Biochemist: How does a small helical protein grip a surface crowded with histidines and arginines, where hydrophobic patches lie among groups that need polar partners? That is the problem on this calcineurin-like phosphoesterase domain-containing protein from Corynebacterium.

The target: MTVWFTSDLHLGHRFVARTRGMEVDDHDELVLANLAALPAGDRLWVLGDLSRGAPEDEQRALRLIAEHAAHLEIHLVPGNHDSCHPLHKSAFRMQPKFLEVFASVQPYQKLRWEGRAVYLSHFPRPGQDHERTESRHDDVRLDVDWLVHGHLHSTSPVSCPGQVDVGLDAWGMRPVPQPRVQELLFRPEAG

The starting 63-residue minibinder: GEEERLAEFEAIKAKYLREAAELEEMIRQAEEEGASSSFAFQIQSILDDLEQRFEEVREEYFG

Structure prediction before any mutation:
């Protein structure tokens, strides 16, 4: 069994698809094919932003993920655009809909690799958005030593020391296996 | 009353439309400059947040 990570799927998001160089239908087909290609019984952590967050887009994204990733044990760490994230006042009502698709939904998750606490969150550490934009949602971010995240749409996986961005933009539109994330997180110059 | 409540909503909507237009102009300028995709993604993410919050407000007033 292999553990996989991905983030910032943005299914149905025309602007994101165009910025990734694709028409939205081709974009969604590629994202979903890359989930479907993972071996049956493997575990996948999705670190949020399944869609742009509009209700119809979100409902569609949940249906498509359920259809293409049913062979996986999938877990959600929601992002700011996912309606089940506690940032939304309605999150407590929305969580059950996400649990129909995901085996768990947690605002962050602790793991342990090589004897170290490693955290999963949609967000990087506080204060880390683009230099030309204000950092958002810092009051719900984790300031921890080892962090696996999304949100930034980084083009390079190591976003700063002790942080790895697992968003699709850093990984050629593919989920990334835990050994690769772990290597970059703890030994970034080796990789 | 209802008239005051509707006026509150229209004020919120007007603010939302102004902020959205500013963000859309920032995206257009970033594309013209050849700015990084990371910047364009972040501005679009801010615009998506804004739209999502306005939809929540609209639901509060008319849901």
């Amino acid at each position: 069994m292999t553990v996989w990570f991905t983030s910032d799927l943005h299914l149905g998001h025309r602007f994101v698809a165009r910025t990734r160089g694709m028409e939205v239908d081709d974009h969604d087909e590629l994202v979903l094919a890359n989930l479907a290609a993972l071996p049956a019984g493997d575990r996948l952590w999705v670190l949020g932003d399944l869609s742009r967050g509009a209700p119809e887009d979100e409902q569609r994204a949940l249906r498509l993920i359920a259809e293409h990733a049913a062979h996986l044990e999938i877990h959600l760490v929601p992002g700011n655009h996912d309606s089940c994230h506690p940032l939304h006042k309605s999150a407590f009502r929305m969580q059950p809909k996400f649990l129909e698709v995901f085996a768990s939904v947690q605002p962050y998750q602790k793991l342990r690799w090589e004897g170290r606490a490693v955290y999963l969150s949609h967000f990087p550490r506080p204060g880390q958005d683009h230099e030309r934009t204000e950092s958002r949602h810092d009051d719900v971010r984790l300031d921890v030593d080892w962090l696996v995240h999304g949100h930034l749409h980084s083009t390079s996986p190591v976003s700063c020391p002790g942080q790895v961005d697992v968003g699709l933009d850093a990984w050629g539109m593919r989920p990334v296996p835990q050994p690769r994330v772990q290597e970059l997180l703890f030994r970034p110059e080796a990789g | 009353g209802e008239e005051e409540r509707l006026a509150e909503f229209e004020a919120i909507k007007a603010k939302y439309l102004r902020e959205a237009a500013e963000l859309e102009e920032m995206i257009r300028q970033a594309e013209e400059e050849g700015a990084s995709s990371s910047f364009a993604f972040q501005i679009q993410s801010i615009l998506d947040d804004l739209e999502q919050r306005f939809e929540e407000v609209r639901e509060e007033y008319f849901g």

Structural biologist: Every structure and effect here is computed, from a predicted complex and an assessment of its interface, and none is measured. The binder's second helix makes most of the contacts, while its first reaches target Phe15, Arg18 and Arg132. Each design is compared with the template, the best sequence so far.

Biochemist: What does I43L+S45W do?

Structural biologist: The predicted effect is strongly negative, with no reliable placement of the binder. In the second helix, Ile43 only grazes target Thr133, but Ser45 hydrogen-bonds to target His81 and Arg136. Tryptophan probably crowds that polar spot, though the two substitutions aren't separated.

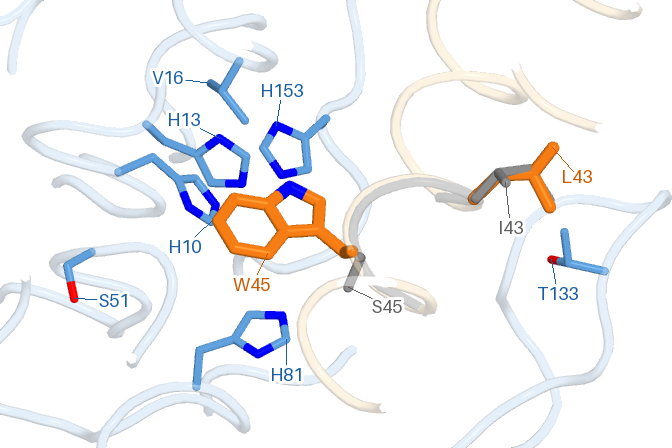
I43L+S45W laid onto the earlier pose near target His13, His81 and Thr133, with old side chains gray, new ones orange and target residues blue. Throughout, dashed lines are the polar contacts of just the one model drawn; the discussion ignores those that don't recur across predictions.

Biochemist: And I46P, one residue along?

Structural biologist: It underperforms badly in silico, again without a trustworthy pose. Ile46 rests against target Thr133 and Arg136. Proline lacks the amide hydrogen that a helix needs, so it likely distorts the main binding helix.

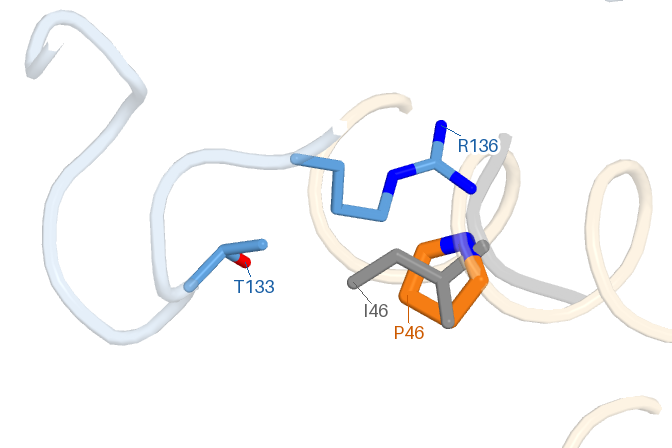
I46P beside target Thr133 and Arg136.

Biochemist: How about I27V+Q44R+E51L+R53N?

Structural biologist: That is a poorer predicted binder. Val27 and Arg44 keep their predecessors' contacts, and binder position 53 stays off the interface. Leu51 cannot make Glu51's salt bridge to target Arg52, and binder Glu33 loses its bridge to Arg132. Lost charge pairing may outweigh binder Glu56's new contact with Lys89.

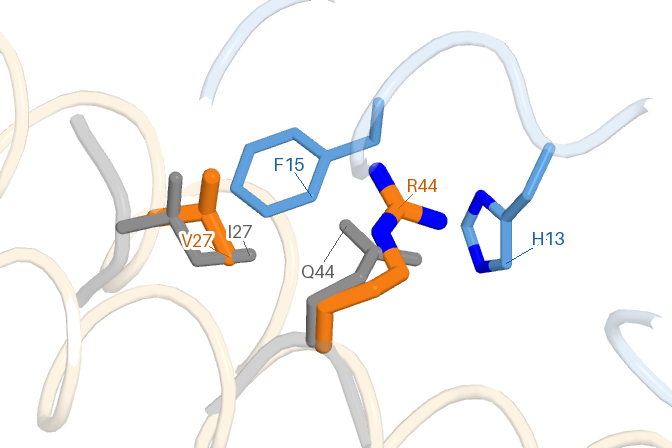
I27V and Q44R with target His13 and Phe15.

Biochemist: What happens with F41L?

Structural biologist: It outperforms in silico and becomes the template. Phe41, early in the second helix, lies against target Val16, Thr19, His153 and Asp169. Leucine keeps the first three and trades Asp169 for Phe15. An aliphatic chain may fit this partly hydrophobic patch more comfortably than a rigid ring.

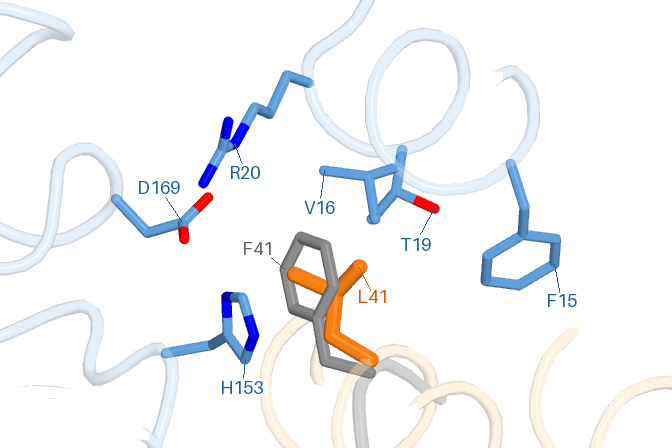
F41L among target Phe15, Val16, Thr19, His153 and Asp169.

Biochemist: And Q44I, a helical turn away?

Structural biologist: The score is essentially level, so the template stays. Isoleucine adds target Val16 to glutamine's contacts with His13 and Phe15. However, binder Leu41 leaves Phe15 and Glu33 loses its salt bridge, so gains and losses may cancel.

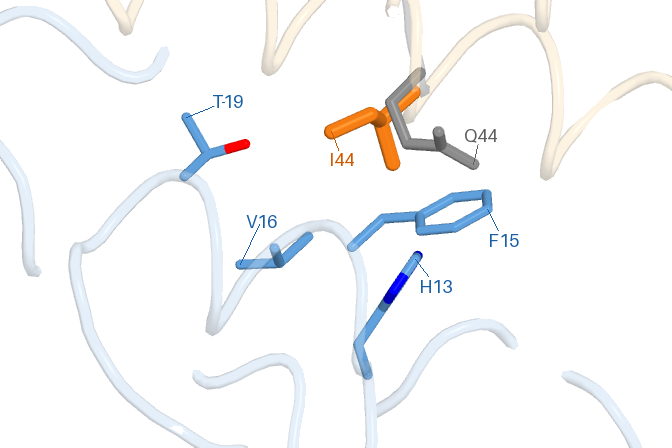
Q44I near target His13, Phe15 and Val16.

Biochemist: What about I27A, in the first helix?

Structural biologist: It is expected to hurt. Ile27 leans on target Phe15, while alanine makes no lasting contact. This single substitution suggests that covering the ring takes a longer hydrophobic side chain.

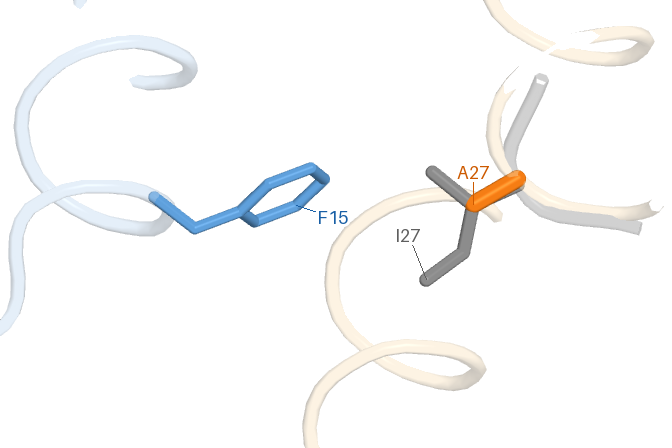
I27A with target Phe15.

Biochemist: How does S37N+F39L+L41F+E60D compare?

Structural biologist: The predicted effect is neutral, and nothing carries forward. Asn37 gains a hydrogen bond to target Thr19's backbone, Leu39 loses Thr133, and Asp60 keeps the salt bridge to Lys89. Restoring Phe41 undoes an earlier gain, so the other substitutions may compensate.

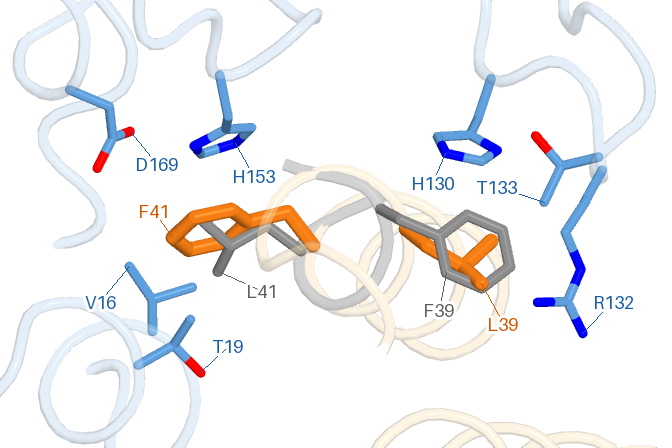
F39L and L41F with target Val16, Thr19, His130, Arg132 and His153.

Biochemist: And E3A?

Structural biologist: It makes no appreciable difference in silico and isn't kept. At the start of the first helix, neither glutamate nor alanine engages the target.

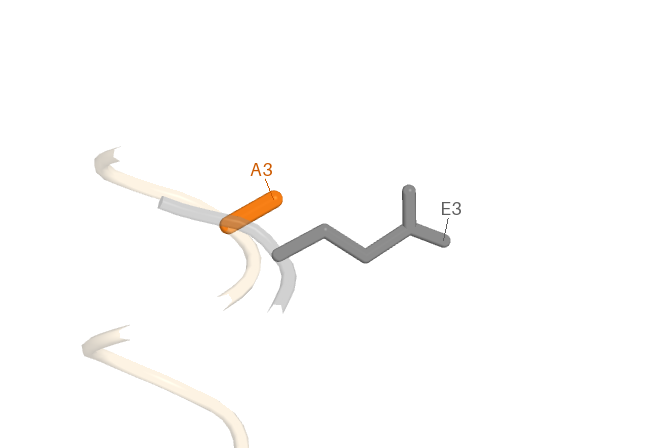
E3A, with no target residue close enough to draw.

Biochemist: What comes of I27T+S38N+S45T?

Structural biologist: It is far inferior by the score, with no dependable pose. Ile27 covers target Phe15, Ser38 skims His130, Leu152 and His153, and Ser45 bonds to His81 and Arg136. Threonine keeps serine's hydroxyl, but its extra methyl may not fit. That would agree with the tryptophan design, although a more polar position 27 or a larger 38 could also be responsible.

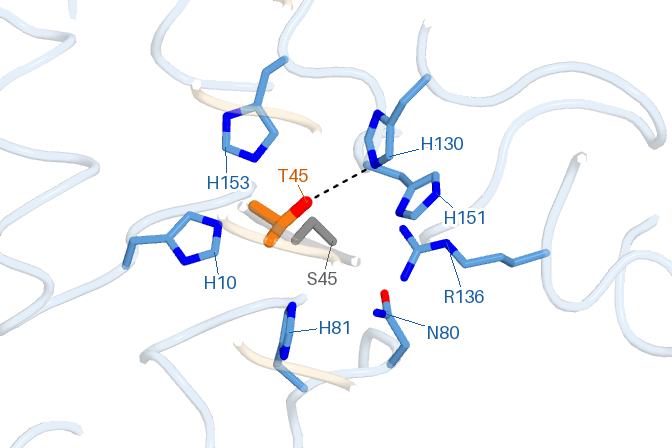
S45T among target Asn80, His81, Arg136 and His151.

Biochemist: And F39Y+I46M, both in the second helix?

Structural biologist: The pair is a better predicted binder and becomes the template. Tyr39 still meets target His130, Arg132 and Thr133, and Met46 still meets Thr133 and Arg136. Binder Ala40 picks up Phe15. Tyrosine's hydroxyl may suit the polar surroundings, and methionine favors helices, but the contacts explain little.

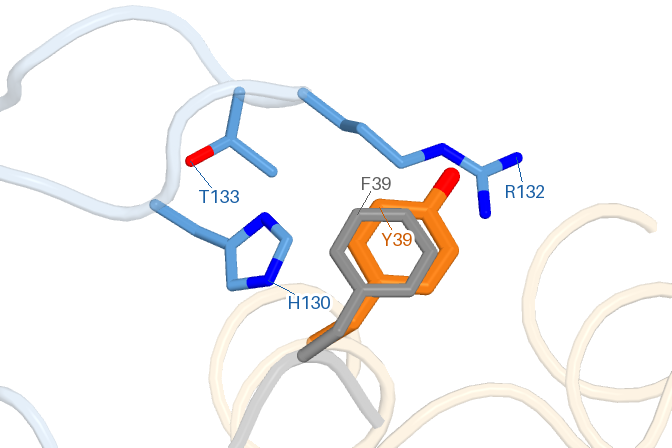
F39Y against target His130, Arg132 and Thr133.

Biochemist: What does Q44I do in this background?

Structural biologist: Again the predicted effect is negligible, and Gln44 stays. Isoleucine holds target Phe15 but loses His13. Binder Asp48 settles against His13, Arg52 and His81, while Ala40 and Leu41 leave Phe15. Contacts seem merely redistributed.

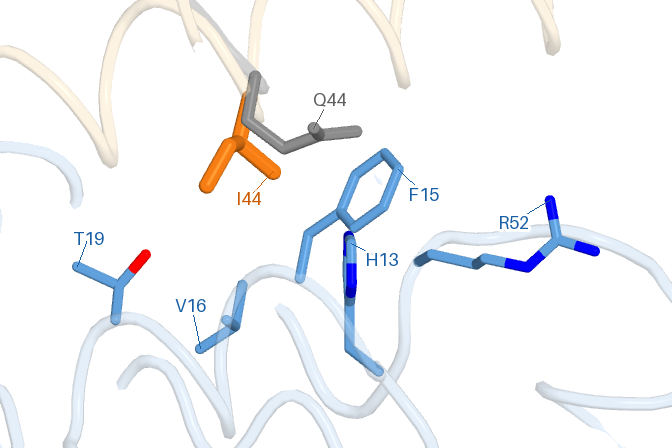
Q44I near target His13, Phe15 and Arg52.

Biochemist: How about S37K+Q44E+E56D?

Structural biologist: That combination is expected to hurt considerably. Lys37 gains a hydrogen bond to target Thr19's backbone, and Glu44 one to His13. But the shorter Asp56 loses its bond to His88, and binder Ala40, Gln52 and Glu60 each lose a contact. Placing a charge against target Phe15 may also be costly. New hydrogen bonds don't guarantee a better prediction.

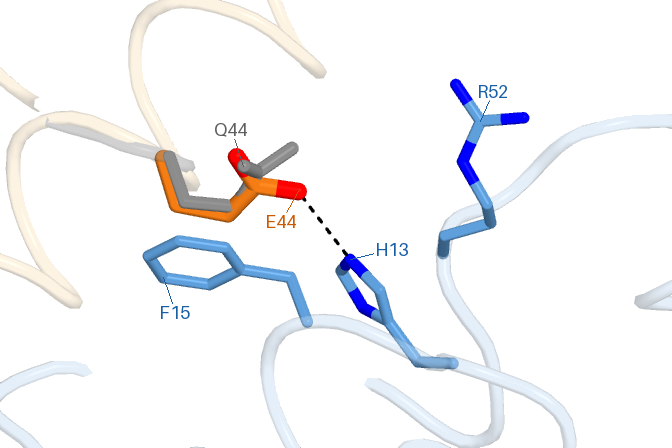
Q44E with target His13, Phe15 and Arg52.

Biochemist: And A40M+E55R+E60D?

Structural biologist: The predicted effect is positive, and this is the new template. Binder Glu55 makes no regular contact, whereas Arg55 hydrogen-bonds to target Gly53's backbone and lies along Ala54 and Pro55. Met40 keeps Phe15 and Asp60 keeps its Lys89 bridge, though binder Gln52 loses some contacts. Arginine's reach is a plausible cause, but it isn't tested alone.

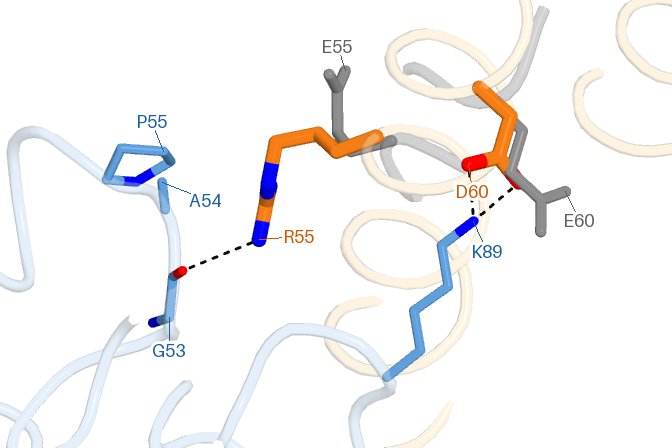
E55R and E60D with target Gly53, Ala54, Pro55 and Lys89.

Biochemist: What is the outcome of L41M+D48E+Q52L+D60L?

Structural biologist: It underperforms by a wide margin in silico. Binder Leu52 leaves target His88, and Leu60 forfeits the Lys89 salt bridge. Met41 loses Phe15 and Val16 while reaching Asp169. Glu48 gains a bridge to target Arg52, which apparently cannot offset these losses. No single substitution can be blamed.

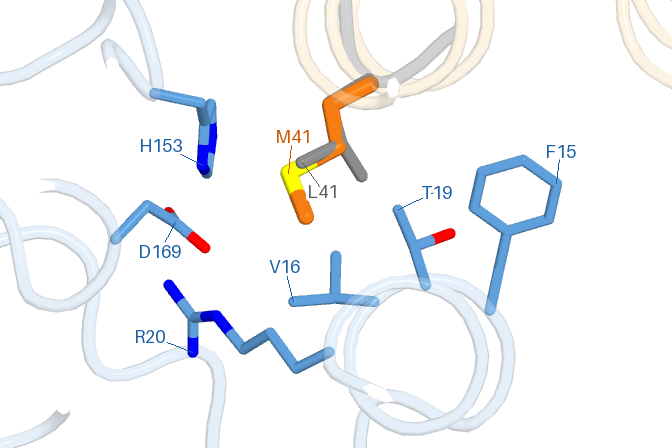
L41M among target Phe15, Val16, Thr19, His153 and Asp169.

Biochemist: And S38T?

Structural biologist: It ties with the template by the score and is set aside. Ser38 only brushes the target, while threonine hydrogen-bonds to His153's backbone. That bond may simply replace one to water.

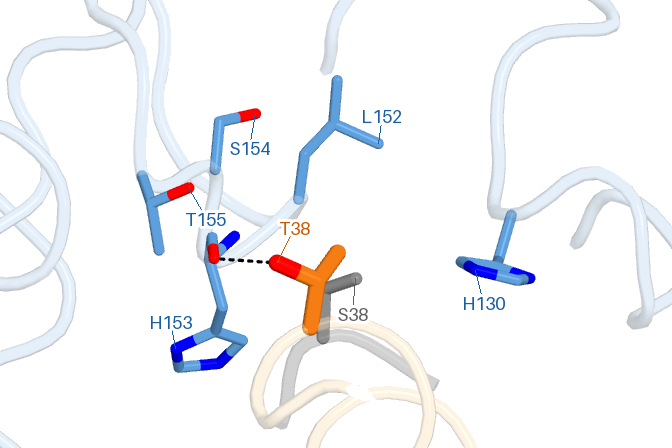
S38T near target His130, Leu152 and His153.

Biochemist: How does S36E+M40I+L41M+Q44I fare?

Structural biologist: It is superior by the score and becomes the template. Glu36, in the loop between the helices, hydrogen-bonds to target His130. Ile40 shifts from Phe15 to Thr19, Met41 trades Phe15 for Arg20 while keeping Val16, and Ile44 adds Val16. Binder Leu47 now reaches Phe15, although Met46 loses Thr133 and Glu56 its His88 bond. Q44I alone is neutral and L41M also appears in a much poorer design, so these hydrophobic residues may work as a set, or Glu36 may supply the gain.

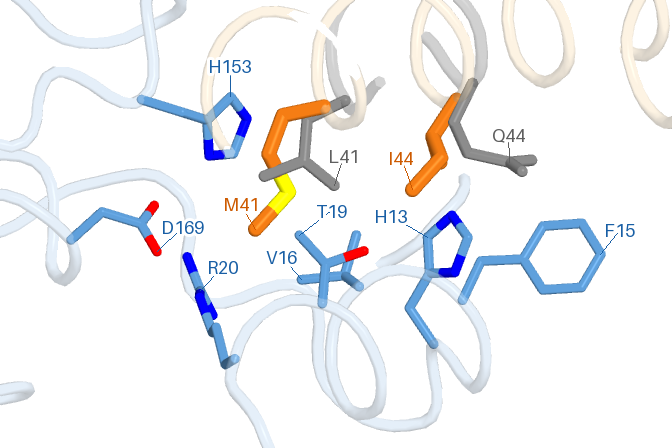
L41M and Q44I with target His13, Phe15, Val16, Thr19, Arg20 and His153.

Biochemist: Which sequence is best overall?

Structural biologist: That one, a far better predicted binder than the start, with a confidently modelled interface. It carries S36E+F39Y+A40I+F41M+Q44I+I46M+E55R+E60D.

Its sequence: GEEERLAEFEAIKAKYLREAAELEEMIRQAEEEGAESSYIMQIISMLDDLEQRFREVREDYFG

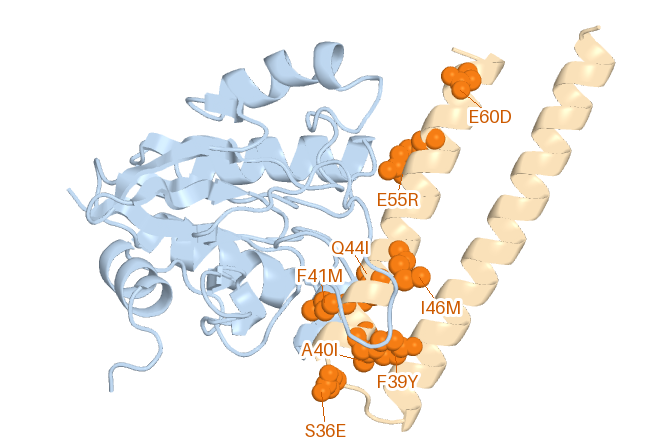
The final complex, with the target pale blue, the binder pale orange and side chains that differ from the start as orange spheres.

Biochemist: So what does this target want from a binder?

Structural biologist: The predictions favor an unbroken helix with a polar center. Binder Gln42, Ser45, Asp48 and Asp49 together hydrogen-bond to target His13, Asn80, His81, Arg136, His137 and the His151 backbone, though none is tested alone.

Beside that center, they favor aliphatic side chains at binder positions 27, 40, 41, 44 and 47, over target Phe15, Val16 and Thr19. Tyr39 and Met46 cover the flank formed by target His130, Arg132, Thr133 and Arg136.

Around the rim, the best design pairs binder carboxylates at 31, 33, 51 and 60 with target Arg18, Arg132, Arg52 and Lys89, respectively. Binder Glu36 reaches His130, Gln52 meets His88, and Arg55 reaches Gly53's backbone.

The predictions argue against proline at 46 and alanine at 27. Less certainly, since these come in combinations, they disfavor enlarging Ser45, putting a charge at 44, shortening Glu56, or replacing the polar residues at 51, 52 and 60 with leucine.